Student: The target is a thioredoxin family protein from Flavobacterium. Where does the 85-residue minibinder sit on it?

Target sequence: MKQLKTFFFIVITMSLCSASSISGGNDELVIVKKAKDTNKYIAVYFSGSDWCSICHVFKKEFVEQKEIATILGTDYVYYNADFPQRKKLAKEIAITNDAIAEKLNPNGIFPLLVIADENLNVRKIITKVMGYDKGLLALKASVKK

Starting binder: MKKLRKLFRLVEILIEAVEEGIEFDERVLLKRIRKLPDKRIRRILERIFKRRMKRVRRSRSRRERKREILELLREMRREVKRLLQ

Predicted structure:
Amino acid sequence: MKQLKTFFFIVITMSLCSASSISGGNDELVIVKKAKDTNKYIAVYFSGSDWCSICHVFKKEFVEQKEIATILGTDYVYYNADFPQRKKLAKEIAITNDAIAEKLNPNGIFPLLVIADENLNVRKIITKVMGYDKGLLALKASVKK
Amino acid sequence: MKKLRKLFRLVEILIEAVEEGIEFDERVLLKRIRKLPDKRIRRILERIFKRRMKRVRRSRSRRERKREILELLREMRREVKRLLQ
Repeated sequence: MKQLKTFFFIVITMSLCSASSISGGNDELVIVKKAKDTNKYIAVYFSGSDWCSICHVFKKEFVEQKEIATILGTDYVYYNADFPQRKKLAKEIAITNDAIAEKLNPNGIFPLLVIADENLNVRKIITKVMGYDKGLLALKASVKK
Repeated sequence: MKKLRKLFRLVEILIEAVEEGIEFDERVLLKRIRKLPDKRIRRILERIFKRRMKRVRRSRSRRERKREILELLREMRREVKRLLQ
């Protein structure tokens, strides 16, 4: 209980600062346009592919599990926002990922699976600490409609 | 001082997160330090960050890395608290 409250509180308390940061991007992100066009919420997986050991565990144990991957691919607009420290991303991808993180992961916590509406407001945060069963329930419950 | 108080709260949040086995991108912390308005405070906190990150990078295990990250965050917390007084 305390761990989940702490996680949720941490992300929420910082989101007020990030709301104004996105205004600098001005152009509509592809995932936002898709969310509006398909009437789906957005699910963003935040990973550090070349430094975050726990991200690989969460990916294997949750994100890539068949039922989870199916829900993410069918009921959400899914995006993996990766933040490598050694390799370089294409400039456009790096800019997109930074804009998303300013709204949805301003504290730089990894791993996170964040559910957002079409305006990039956080609806739900799914963490490794929750475990598979609670994460699956939260993912199902957060589907738009 | 508002930004320095916000940095203090972020450092406290990150300590709790790391104690629970979560990771964070250290570049986010450095970016926050570099946005502080006071040049002297930026220099002090950047020096701590850079010195401690050398130890983090030399860590040979996940457990050792976690310990060195916590030492970085705790030293940062102490110094930010001192600077807020």

Tutor: The site is mostly loops, taking in target residues Trp51 to Ile54, Phe83 to Gln85, Pro106 to Pro111, and Val129. All structures and outcomes here are computed, not measured.

Student: Binder Arg27, in helix 2, hydrogen-bonds to the backbone of target Phe83 and Pro84 and rests against Gln85. What does R27T do?

Tutor: It ranks far worse than the start, and the binder cannot be placed reliably. Threonine is probably too short to reach those backbone carbonyls.

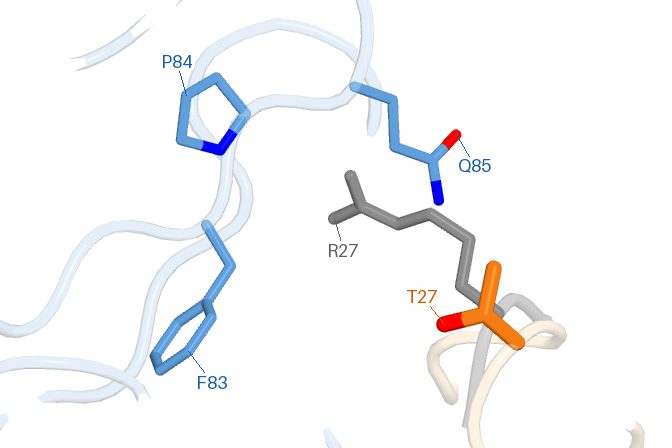
R27T by target Phe83, Pro84 and Gln85, with the old side chain gray, the new one orange and target residues blue. The close-ups each come from a single predicted structure, whose polar contacts are dashed; the text follows the consensus of the predictions, so the two can differ.

Student: Phe24, in the binder's loop, grazes target Trp51 and Gly108 to Phe110. What about F24Y?

Tutor: That replacement is predicted to weaken binding. Tyrosine makes the same faint contacts, so they don't explain the loss.

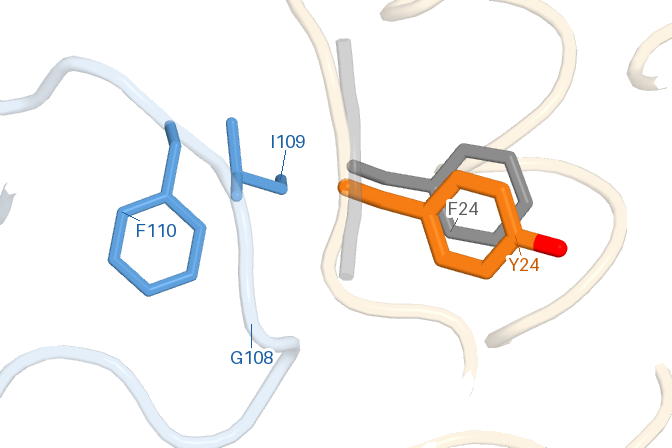
F24Y near target Gly108, Ile109 and Phe110.

Student: Next door, binder Glu23 lies against target Cys52 and Ile54, hydrogen-bonds to the backbone of Ser53 and Ile54, and pairs backbone to backbone with Phe110. And E23Q?

Tutor: It ranks better and becomes the current lead. Glutamine keeps all those contacts, so the benefit may come from removing a negative charge from a partly buried spot.

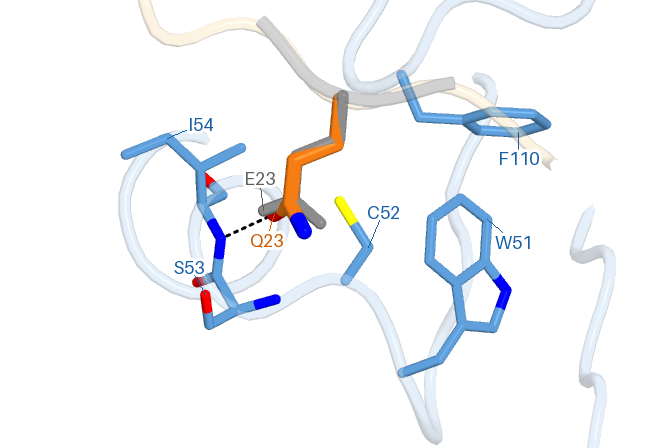
E23Q beside target Trp51 to Ile54 and Phe110.

Student: Binder loop residue Asp25 nestles against target Trp51 and Phe110, hydrogen-bonds to Gln85, and shares a backbone hydrogen bond with Gly108. How does D25Q fare?

Tutor: It is a large predicted loss, with no dependable model of the complex. The longer, neutral side chain may not suit this niche.

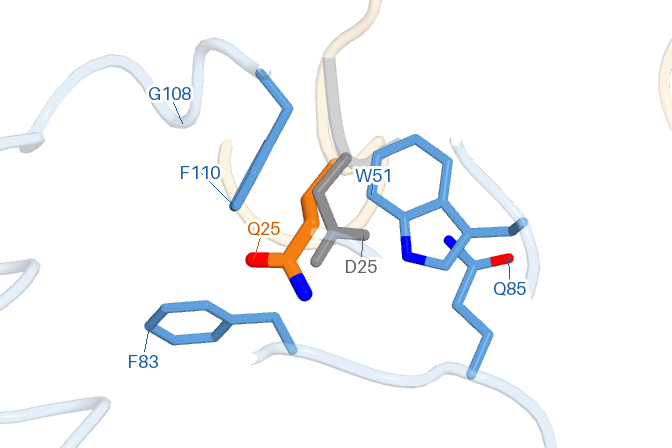
D25Q among target Trp51, Gln85, Gly108 and Phe110.

Student: Ile13, in binder helix 1, brushes target Asn107 and Ile109. What happens with I13T?

Tutor: The ranking hardly moves, so Ile13 stays. Threonine skims only target Asn107, suggesting that the touch on Ile109 adds little.

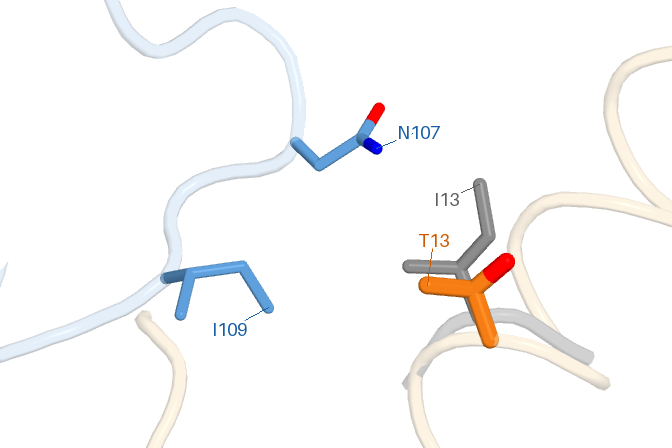
I13T near target Asn107 and Ile109.

Student: What if F24P and D25H come together, changing both the lightly touching phenylalanine and the aspartate against target Trp51 and Phe110?

Tutor: The variant ranks far worse, and its placement is uncertain. Proline could distort the loop and histidine could crowd the niche, but their effects can't be separated.

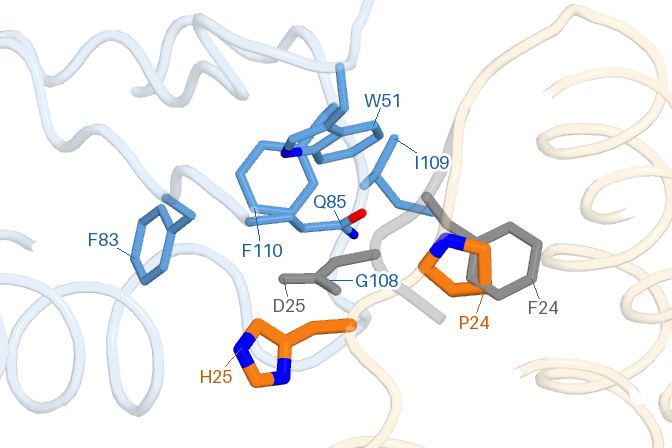
F24P and D25H by target Trp51, Gln85 and Gly108 to Phe110.

Student: Val80, in binder helix 4, has no lasting contact with the target. And V80A?

Tutor: Predicted binding is essentially unchanged, and valine stays. Alanine doesn't engage the target either.

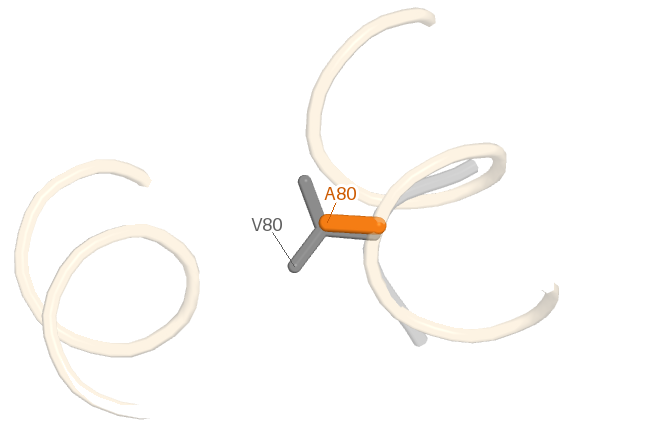
V80A, with no target residue close enough to draw.

Student: Q23S changes the glutamine against target Cys52 to Ile54, while R77Y changes a helix 4 arginine with no steady target contact. How does that pair do?

Tutor: It is predicted to boost binding, and both replacements enter the current lead. Binder Ser23 gives up the Cys52 to Ile54 contacts, touches target Trp51 and keeps the backbone bond to Phe110. Binder Tyr77 stays off the interface. The contacts offer no clear explanation, and neither replacement can take sole credit.

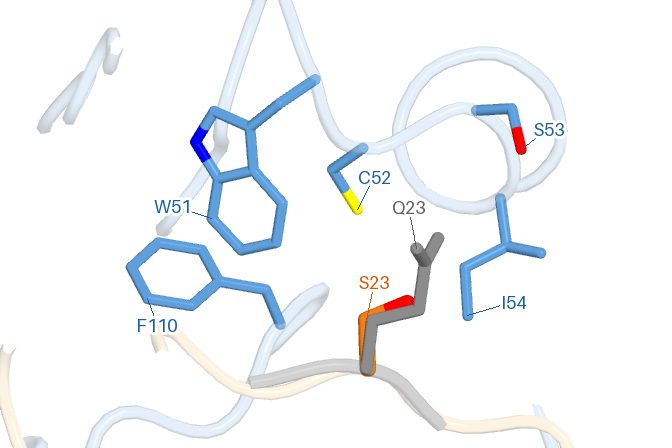
Q23S beside target Trp51 to Ile54 and Phe110.

Student: Binder Ile22, in the loop, leans on target Val129. What does I22L do?

Tutor: This variant ranks better and becomes the current lead. Leucine reaches target Ile109 as well as Val129, and binder Leu14 and Ala17 now settle against Ile109 too. Moving the side chain's branch point outward probably lets a hydrophobic cluster close.

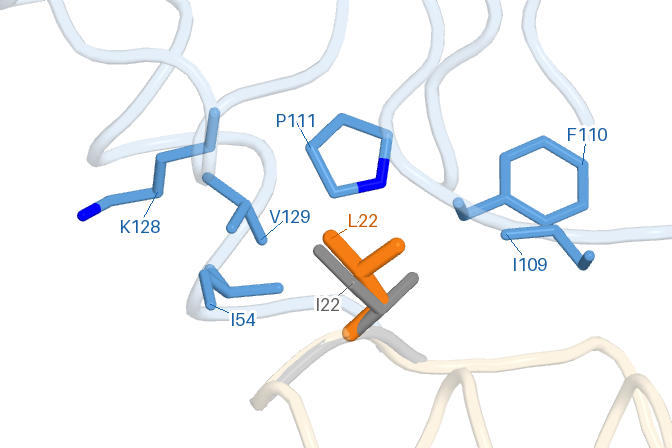
I22L among target Ile54, Ile109, Pro111 and Val129.

Student: Binder Ser23 now has just its backbone bond to target Phe110, and Arg62, in binder helix 4, hydrogen-bonds to target Ser53. What about S23Q with R62L?

Tutor: They rank level with the current lead and aren't kept. Glutamine regains its contacts with target Cys52 to Ile54, while leucine touches Ser53 without a hydrogen bond. The effects may cancel, or both may be small.

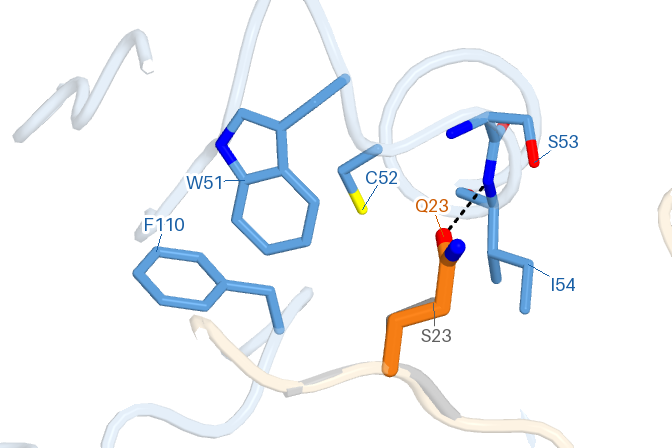
S23Q beside target Trp51 to Ile54 and Phe110.

Student: Arg32, in binder helix 2, hydrogen-bonds to target Asn107 and the backbone of Pro106. Suppose R32E accompanies D25E, at the aspartate bonded to target Gln85 and Gly108?

Tutor: Binding is predicted to diminish sharply. Binder Glu32 disengages, and Glu25 retains only target Trp51 and Gly108. Binder Glu26 also loses its hydrogen bond to target Gln85, and binder Arg27 its bonds to Phe83 and Pro84. Either replacement could be responsible.

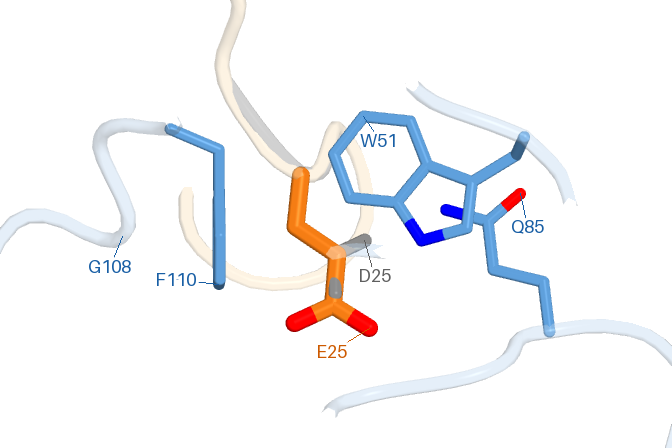
D25E by target Trp51, Gln85, Gly108 and Phe110, with the old binder laid onto the new pose.

Student: Binder Leu14, in helix 1, sits against target Ile109. How about L14V?

Tutor: There is no real predicted change, so leucine stays. Valine only brushes target Asn107 and Ile109. Binder Arg32 loses its bond to Asn107, while binder Ser23 picks up target Trp51. This edge of the cluster seems tolerant.

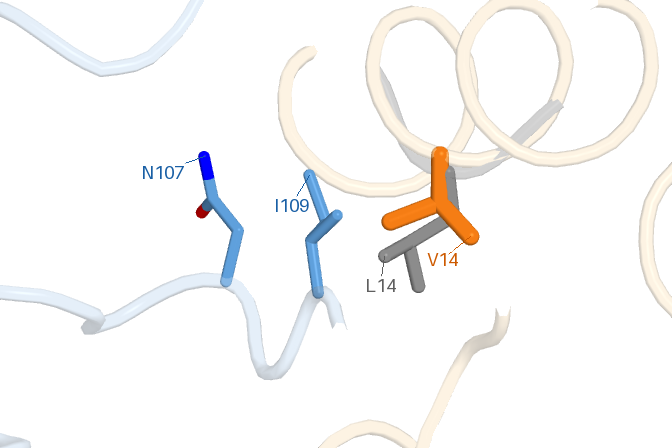
L14V near target Asn107 and Ile109, with the old binder laid onto the new pose.

Student: Gly21, in the binder's loop, makes glancing contact with target Ile54. And G21L?

Tutor: It ranks far worse, with no trustworthy bound arrangement. Glycine may permit a backbone turn that leucine disfavors, or there may be no room for a bulky side chain.

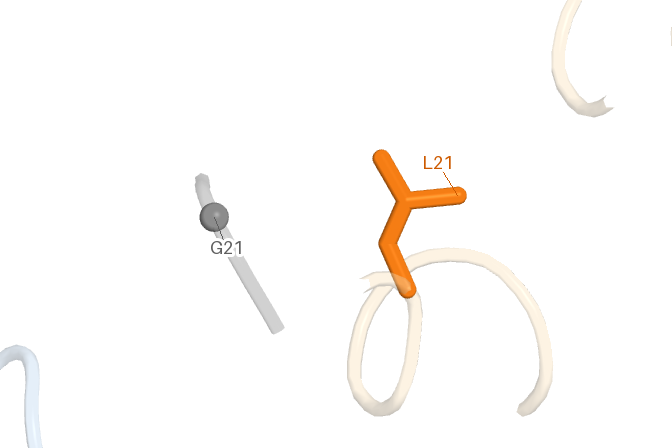
G21L laid onto the earlier design's pose, with no target residue close enough to draw.

Student: What does S23A do at the serine whose backbone pairs with target Phe110?

Tutor: It ranks about the same, and serine stays. The backbone bond persists, so the hydroxyl looks dispensable.

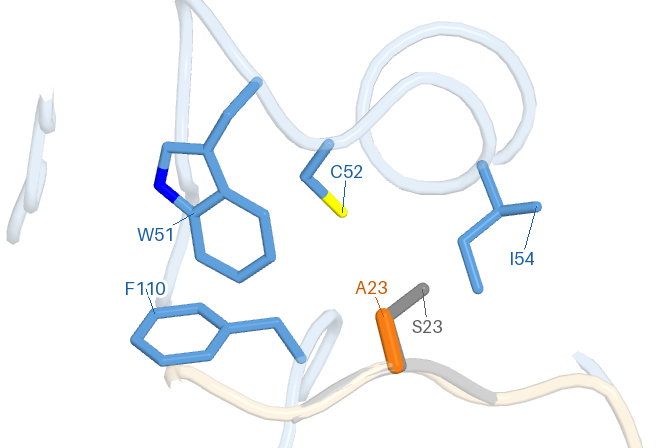
S23A near target Trp51, Cys52, Ile54 and Phe110.

Student: And D25N, at the aspartate touching target Trp51, Gln85, Gly108 and Phe110?

Tutor: It is predicted to weaken binding greatly. Asparagine keeps those contacts, yet binder Glu26 and Arg27 lose their hydrogen bonds to the target's Phe83 to Gln85 loop. Aspartate's charge may hold these neighbors in position, and aspartate often stabilizes the start of a helix.

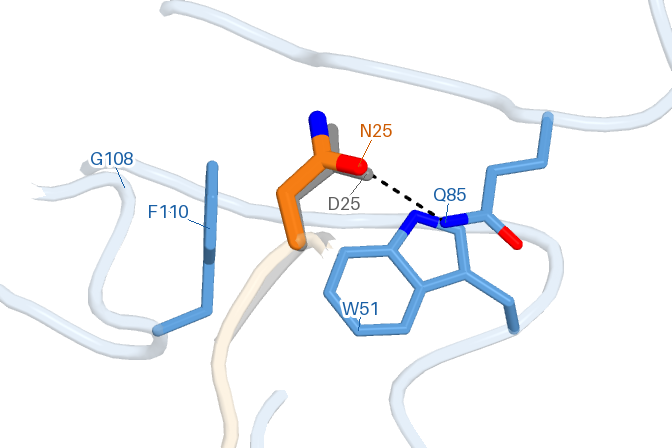
D25N by target Trp51, Gln85, Gly108 and Phe110, with the old binder laid onto the new pose.

Student: What about D25E alone, in that same niche?

Tutor: The predicted loss is large. Glutamate holds target Gly108 and Phe110 but loses Trp51 and Gln85, and binder Arg27 lets go of target Phe83 to Gln85. Charge alone seems insufficient without aspartate's short reach.

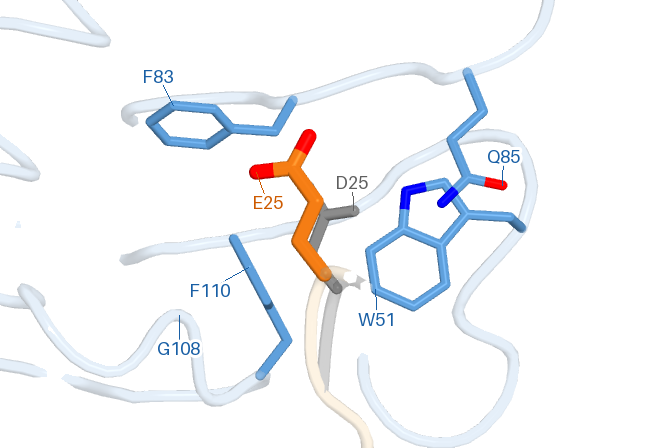
D25E among target Trp51, Phe83, Gln85, Gly108 and Phe110.

Student: How does S23L fare, where serine offers only the backbone bond to target Phe110?

Tutor: It roughly ties with the current lead and isn't adopted. Leucine keeps that bond and adds contact with target Trp51, Cys52 and Ile54, so extra packing here apparently buys little.

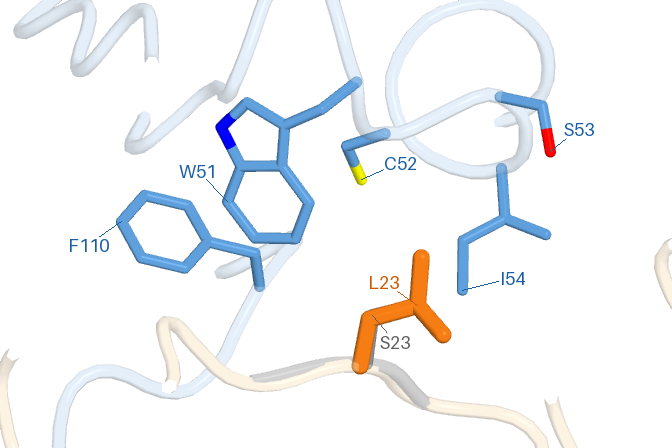
S23L beside target Trp51 to Ile54 and Phe110.

Student: Which design is best overall?

Tutor: The one carrying I22L, E23S and R77Y. It ranks far better than the start, and its interface is predicted with confidence.

Final binder: MKKLRKLFRLVEILIEAVEEGLSFDERVLLKRIRKLPDKRIRRILERIFKRRMKRVRRSRSRRERKREILELLREMYREVKRLLQ

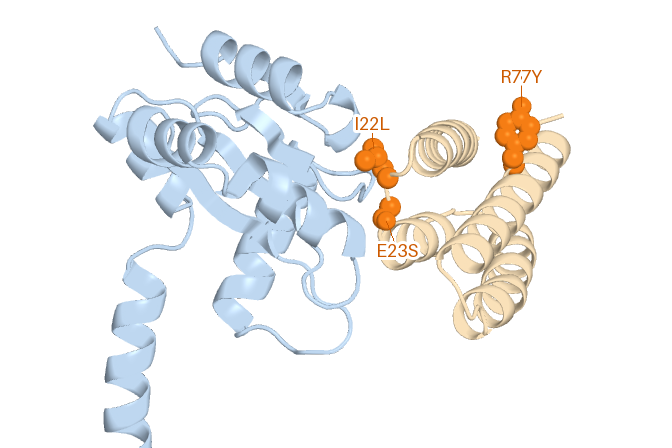
The final complex, with the target pale blue, the binder pale orange and side chains that differ from the start as orange spheres.

Student: So what does this target want from a binder?

Tutor: The predictions favor a loop whose backbone pairs with target Gly108 and Phe110. Binder position 25 needs aspartate, apparently for both length and charge, and position 27 favors arginine, which reaches the backbone of target Phe83 and Pro84. Leucine is preferred at binder position 22, against target Ile109 and Val129. Position 23 accepts several neutral side chains, and glutamine there outranks glutamate.

Binder Leu10, Glu26, Val28, Arg32 and Arg62 also line the modelled interface, but no variant isolates their contribution, or that of Tyr77. Smaller side chains at binder positions 13, 14 and 80 make little difference. The predictions argue against replacing Asp25, shortening Arg27, adding bulk at Gly21 or putting a hydroxyl on Phe24.